The target is an SH3b domain-containing protein from Actinomycetes.

Target sequence: MRVSTTLRARAGLAAAAAAALTGLFAGAGTAEAAGSHISSDSGGANLRTCANTGCTSLGYLSNGTGVSMVCWVDSQWVYPPNSDYASNRWFKVNSYKGQGYVHSSLVANQTSVGHC

Starting minibinder, 71 residues: QINFENFKPKSYEVNGLKLYFYRKDGKPRLAVPPEDGSPIQLFDSAEELEEKAKTNPLAKKAYEAVKELAQ

The predicted pose of the binder on its target:
């Protein structure tokens, strides 16, 4: 239900999660997904061997799948509807399926990372 | 007054800041990917950009860049 506002805020409002921290879980201390994760209008992202939609997919990561952002590279442009926003930025990420590349628009709760 | 309709859907660069104008759901929008690797900022309208520029330094840089392009 927070799709539109979350997408708008994910880059600039990572701290907005603090407003939703009621702390009533009493356990894990997680009010939301703790880190970067796959989130796209299409339901997921291919984890690719290079920063290009033509590169081999190592597997599909569904929405909500946690990833660790490693670095960024500017490569192939992808535009809506093939991406959630226009960008030539891609992230190298670690995931449960290994390390690979995903288009920047498919990653929510982005963190600051260096250039690859 | 900034109007996102006045920009073609492509990338621009002003003073080292990249600005990606695009259309989604029939509306013009802006994505700003900072060169320092911090999270990408999204603005769904010129009104949102102008409002956020009051308190967010990157949004302020983007707003000034868009104004420069509009000249």
């Amino acid at each position: 239900m927070r799709v539109s506002t979350t997408l708008r805020a994910r880059a600039g409002l990572a701290a907005a999660a603090a407003a939703a921290l009621t702390g009533l879980f009493a356990g894990a201390g997680t009010a939301e997904a703790a880190g970067s994760h796959i989130s796209s209008d299409s339901g997921g992202a291919n984890l690719r061997t290079c920063a290009n939609t033509g590169c081999t997919s190592l597997g599909y990561l569904s929405n909500g799948t946690g990833v660790s952002m490693v670095c960024w590279v500017d490569s192939q442009w992808v535009y809506p509807p093939n991406s959630d926003y226009a960008s030539n930025r891609w992230f190298k990420v670690n995931s449960y399926k290994g390390q690979g590349y995903v288009h920047s628009s498919l990653v929510a709760n982005q963190t600051s990372v260096g250039h690859c | 007054q900034i109007n996102f309709e006045n920009f073609k859907p492509k990338s621009y660069e002003v003073n080292g800041l990249k600005l990606y104008f695009y259309r989604k759901d029939g509306k013009p929008r802006l994505a700003v990917p900072p060169e320092d690797g911090s999270p990408i900022q999204l603005f769904d309208s010129a009104e949102e950009l102008e409002e956020k520029a009051k308190t967010n330094p990157l949004a302020k840089k983007a707003y000034e860049a868009v104004k420069e392009l509009a000249q």

The site is made largely of loops, with the target's aromatic Trp77 and Tyr85 alongside its charged Asp74 and Arg89. Every structure here, and every verdict on whether binding rises, falls or holds, is computed rather than measured. Each mutant is compared with the baseline, the best design so far, and its mutations carry forward only if it improves on it.

## Q41S and E48N

Q: If I introduce Q41S and E48N, does predicted binding go down?

A: Yes, it drops sharply, and no reliable complex emerges. Neither binder residue, Gln41 in strand 4 or Glu48 in helix 1, has a steady target contact beforehand, so the contacts leave this unexplained.

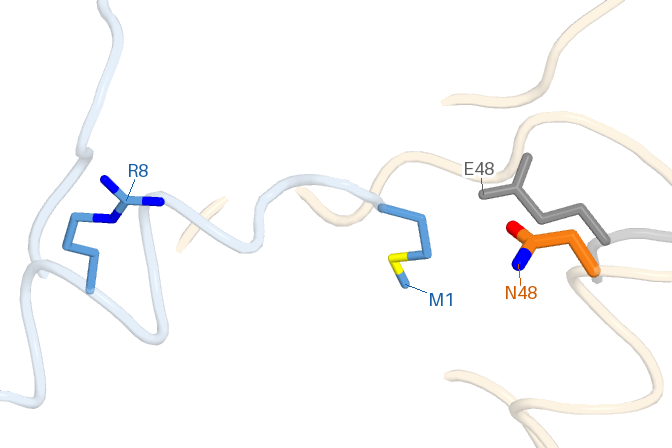
E48N is shown with the old side chain in gray, the new in orange, and target Met1 and Arg8 in blue. Each close-up shows one of several predicted models, with close polar atoms joined by dashes; the text goes by what most predictions agree on, which may be fewer bonds.

## I40V and K52Y

Q: What do I40V and K52Y do to binding?

A: They greatly weaken predicted binding. In a binder loop, the shorter Val40 keeps target Tyr85 and the backbone hydrogen bond to Gln110, but packs against Gln110 instead of Arg89. On helix 1, Tyr52 newly reaches target Arg10. The binder shifts position, and either mutation could be responsible.

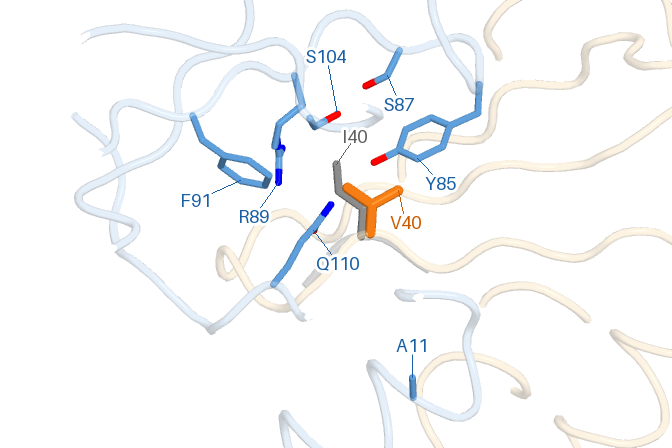
I40V is shown with target Tyr85, Arg89 and Gln110.

## I40P and L42E

Q: Is binding worse or better with I40P and L42E?

A: Far worse, in the prediction, with no dependable placement. Binder Ile40 and Leu42 normally lie against target Tyr85. Proline may disturb the loop's backbone bonding, while glutamate puts a charge into a probably hydrophobic contact.

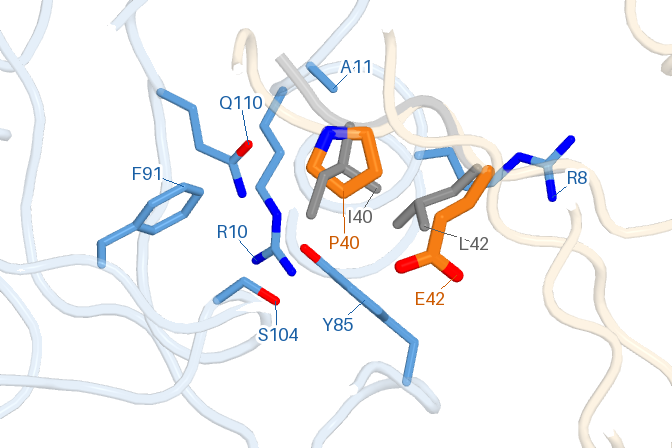
I40P and L42E are overlaid on the baseline pose, with target Tyr85 and Gln110.

## L42A

Q: L42A would impair recognition of the target. True?

A: True, predicted recognition suffers badly. In binder strand 4, Ala42 still meets target Tyr85, while binder Lys24 stops packing against target Asp84. Leucine's bulk probably covers the aromatic ring better than a methyl group can.

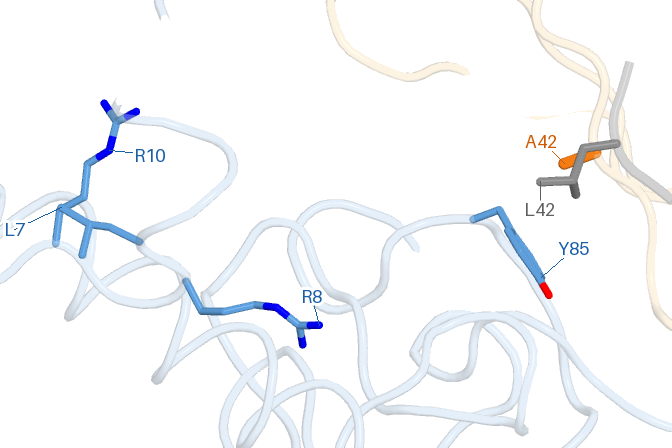
L42A is shown with target Leu7 and Tyr85.

## K24Y and S38K

Q: Will K24Y and S38K let the binder engage more strongly?

A: No, predicted engagement is far weaker, and the docking becomes uncertain. In strand 2, binder Lys24 salt-bridges target Asp41 and hydrogen-bonds to the Asp84 backbone; tyrosine lacks its charge. The binder's loop Ser38 only grazes target Ser112, but lysine there may share the blame.

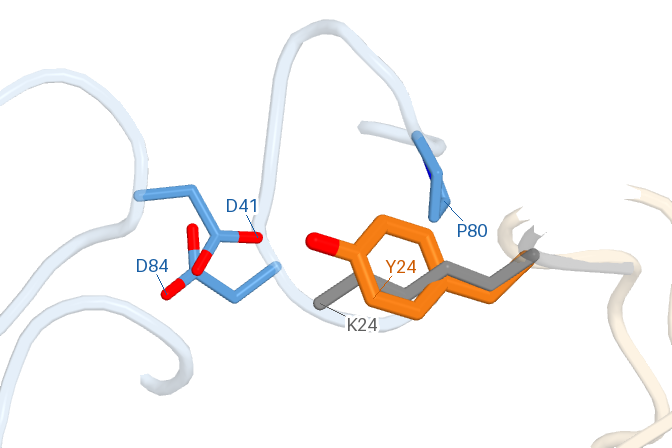
K24Y is overlaid on the baseline pose, with target Asp41, Pro80 and Asp84.

## P33A and E35D

Q: If I introduce P33A and E35D, does predicted binding go down?

A: No, it goes up, and this becomes the baseline. Before and after, binder position 33 in strand 3 only brushes target Arg89, and loop position 35 brushes Trp72 and Arg89. Elsewhere, binder Phe43 gains packing with target Met1, and binder Asp44 a salt bridge with target Arg2, suggesting an indirect benefit.

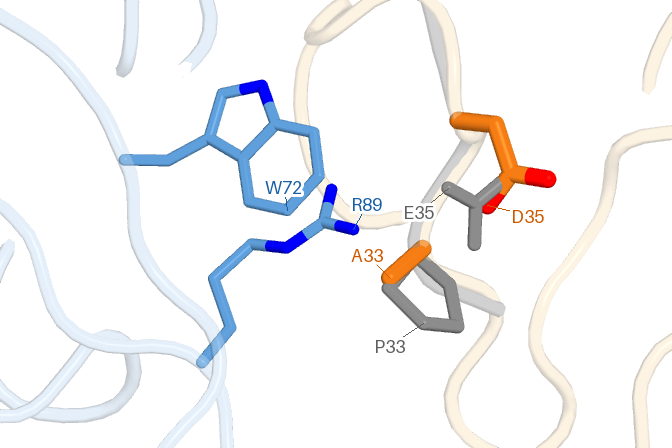
P33A and E35D are shown with target Trp72 and Arg89.

## Y20G and R23P

Q: What do Y20G and R23P do to binding?

A: They strengthen predicted binding, and both strand 2 mutations carry forward. Glycine gives up binder Tyr20's packing against target Trp77, Ala86 and Ser87 and its hydrogen bond to Asn88. Binder position 23 loses a faint touch on target Pro80, and neighboring Lys24 loses its polar bonds. However, binder Lys18, Ala31 and Ile40 gain packing against target Trp77, Tyr85 and Gln110, respectively. Perhaps removing the ring lets the sheet settle closer.

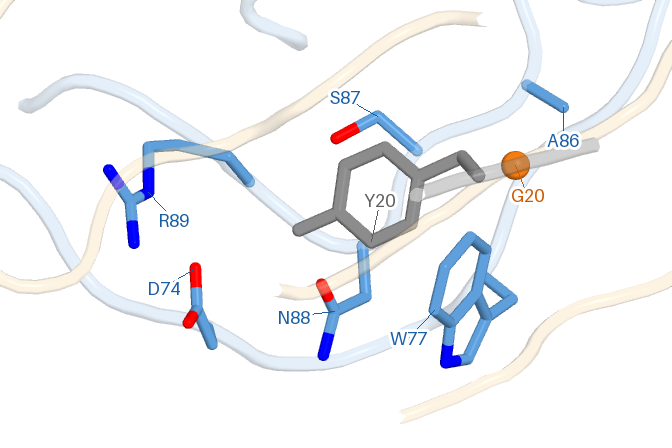
Y20G is shown with target Trp77, Ala86, Ser87 and Asn88.

## S11P and G20Y

Q: Is binding worse or better with S11P and G20Y?

A: Worse, as modelled. The binder's loop Pro11 meets target Trp77 as serine does, and the restored Tyr20 lies against target Trp77, Tyr79 and Ala86. Binder Lys24 regains its polar bonds, but Ala31 and Ile40 lose their new packing. That fits the idea of a ring in the way, although proline may contribute.

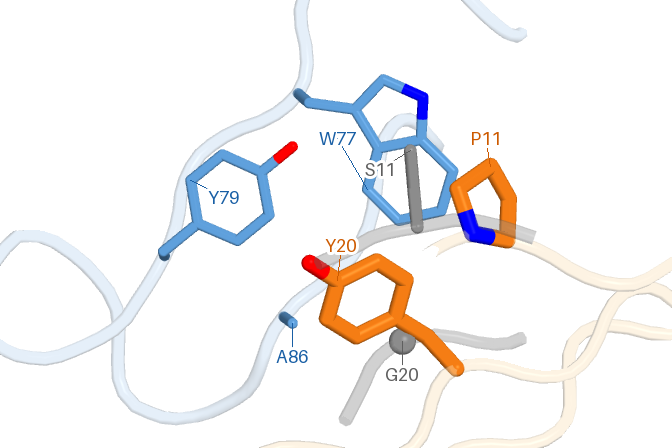
S11P and G20Y are shown with target Trp77, Tyr79 and Ala86.

## S11Q

Q: S11Q would impair recognition. True?

A: Not true; predicted recognition stays about level. Binder Gln11 adds hydrogen bonds to target Trp77 and, through its backbone, Tyr79, while binder Lys18 leaves Trp77. The new bonds may merely replace bonds to water.

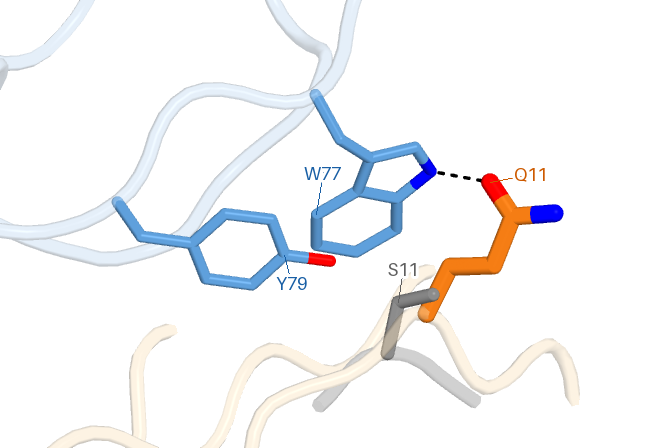
S11Q is shown with target Trp77 and Tyr79.

## Q41M

Q: Will Q41M let the binder engage more strongly?

A: No, about as strongly, by prediction. In this baseline, binder Gln41 rests against target Met1 and Leu7. Methionine loses both, while binder Ser11 gains a backbone hydrogen bond to target Tyr79. The lost packing seems dispensable.

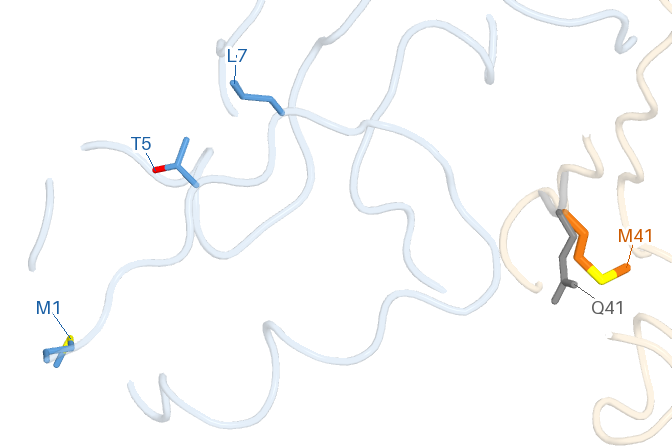
Q41M is shown with target Met1, Thr5 and Leu7.

## K10A and S11Q

Q: If I introduce K10A and S11Q, does predicted binding go down?

A: No, it holds roughly steady. Binder loop position 10 only skims target Tyr79 with either side chain. Gln11 again hydrogen-bonds to target Trp77 without evident benefit.

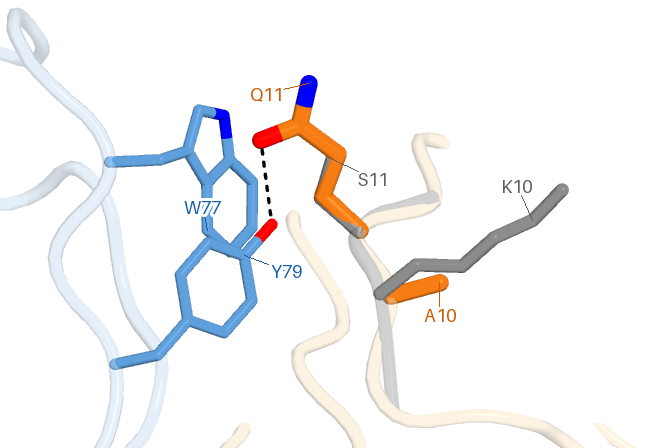
K10A and S11Q are shown with target Trp77 and Tyr79.

## K18T and D44W

Q: What do K18T and D44W do to binding?

A: Nothing notable is predicted. The binder loses salt bridges from strand 2 Lys18 to target Asp74 and from loop Asp44 to target Arg2. Binder Thr18 still meets target Trp77, and binder Lys24 regains its bridge to target Asp41, which may compensate.

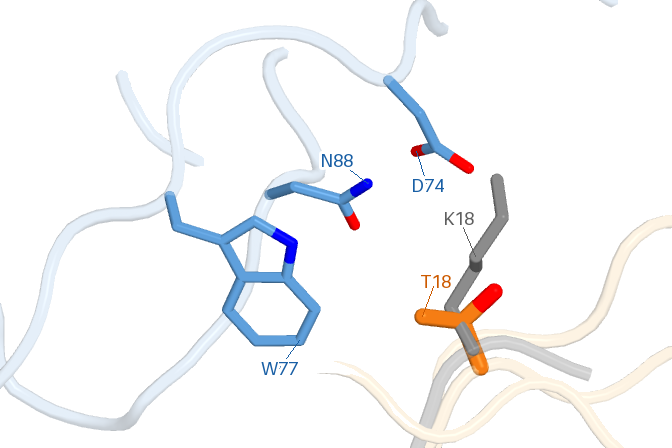
K18T is shown with target Asp74, Trp77 and Asn88.

## S11L

Q: Is binding worse or better with S11L?

A: Better, in the prediction, giving a new baseline. Binder Leu11 keeps target Trp77 and also reaches Asn88. Binder Lys18 moves its packing from Trp77 to target Asp74, and binder Asp35 gains a salt bridge with target Arg89. A larger nonpolar side chain plausibly suits the tryptophan ring better than serine or glutamine.

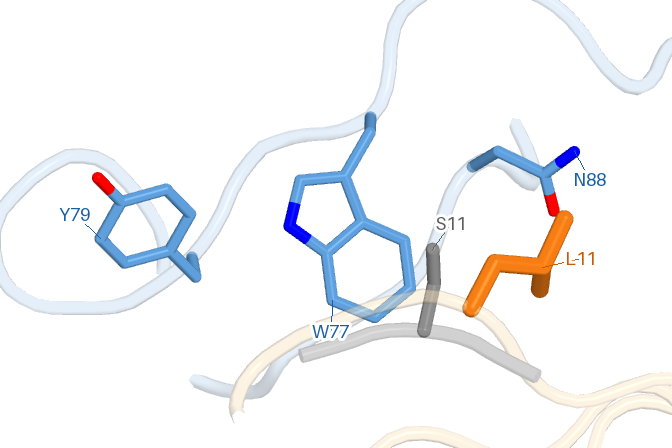
S11L is shown with target Trp77, Tyr79 and Asn88.

## L11Q and P34D

Q: L11Q with P34D would impair recognition. True?

A: True, predicted recognition is impaired. Binder Gln11 trades packing against target Asn88 for hydrogen bonds to Trp77 and Tyr79. In binder strand 3, Asp34 keeps proline's backbone bond to target Arg89, but neighboring Asp35 loses its salt bridge. Giving up leucine probably explains at least part of the decline.

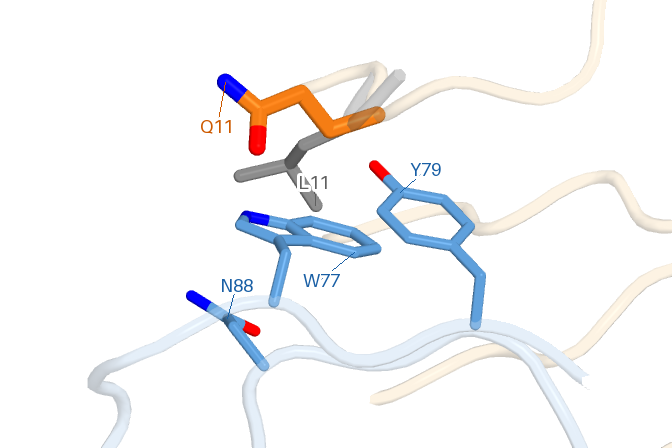
L11Q is shown with target Trp77, Tyr79 and Asn88.

## F21V and P34D

Q: Will F21V and P34D let the binder engage more strongly?

A: No, far less strongly by prediction, with no convincing arrangement. Binder Phe21, in strand 2, hardly reaches target Ala86, so it may instead support the binder's fold. Replacing Pro34 could also loosen the backbone that bonds to target Arg89.

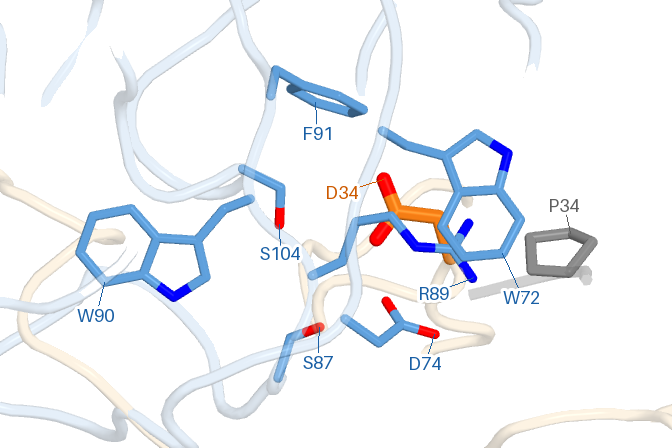
P34D is overlaid on the baseline pose, with target Trp72, Asp74 and Arg89.

## I40S

Q: If I introduce I40S, does predicted binding go down?

A: No, it holds about steady. Binder Ser40 loses packing against target Tyr85, Arg89 and Gln110 but keeps the backbone hydrogen bond to Gln110. The backbone may matter most here, which cautions against blaming valine for the I40V and K52Y result.

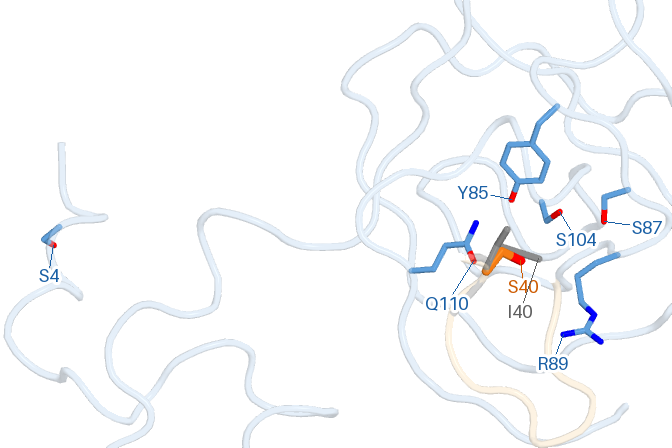
I40S is shown with target Tyr85, Arg89 and Gln110.

## G37V

Q: What does G37V do to binding?

A: Predicted binding hardly moves. This binder loop position switches its backbone hydrogen bond from target Val113 to Arg89. Binder Ser38 gains contacts with target Trp72, Arg89 and Thr111, while binder Asp35 loses its salt bridge. Gains and losses seem to cancel.

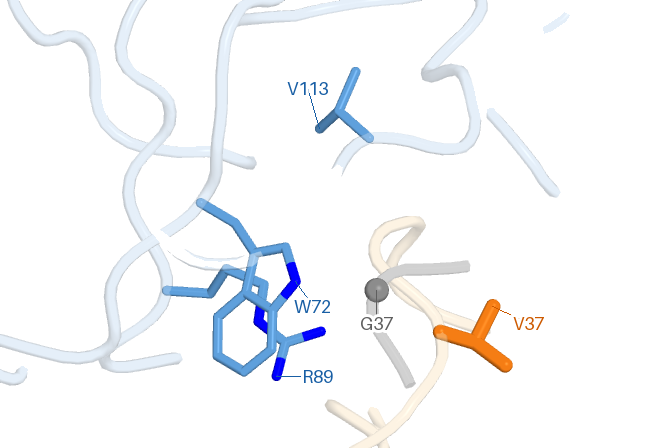
G37V is shown with target Trp72, Arg89 and Val113.

## L19M and Y22I

Q: Is binding worse or better with L19M and Y22I?

A: Far worse, as modelled, with no trustworthy complex. In binder strand 2, Leu19 only grazes target Trp77, whereas Tyr22 nestles against target Pro80, Tyr85 and Ala86. Isoleucine probably cannot replace that flat ring, though neither mutation is tested alone.

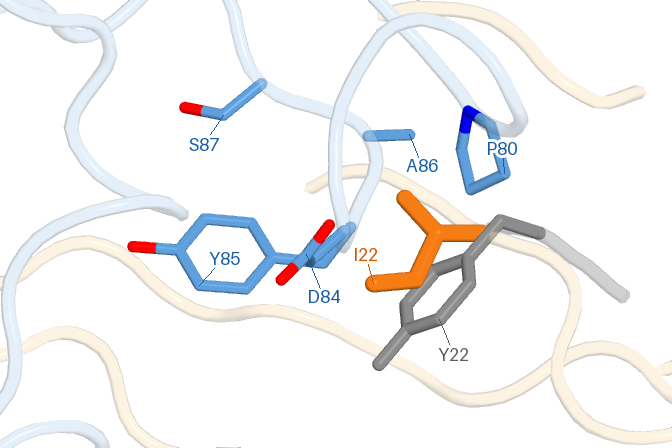
Y22I is overlaid on the baseline pose, with target Pro80, Tyr85 and Ala86.

## What this target wants

The best design carries S11L, Y20G, R23P, P33A and E35D. It is predicted to bind far better than the start, with a confidently modelled interface.

Final sequence: QINFENFKPKLYEVNGLKLGFYPKDGKPRLAVAPDDGSPIQLFDSAEELEEKAKTNPLAKKAYEAVKELAQ

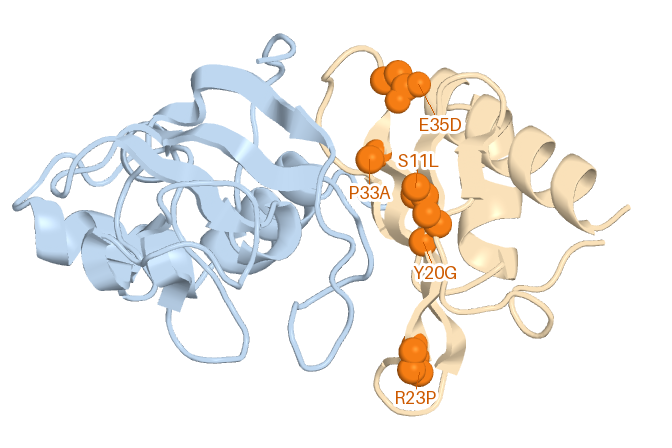
The final complex shows the target in pale blue and the binder in pale orange, with mutated side chains as orange spheres.

The predictions favor nonpolar cover for the target's aromatic residues: binder Leu11 against Trp77, and binder Leu42 and probably Tyr22 against Tyr85. They also favor Gly20 with Pro23, and Ala33 with Asp35, each introduced as a pair. Binder positions 34, 37 and 40 supply backbone hydrogen bonds, with valine tolerated at 37 and serine at 40.

Extra hydrogen bonds at position 11 bring no predicted gain, and the salt bridges from 18 and 44 appear replaceable. The clearest thing to avoid is shrinking Leu42 to alanine. Paired mutants also warn, less directly, against a charge at 42, proline at 40, aspartate at 34, restoring the ring at 20 or removing the ring at 22.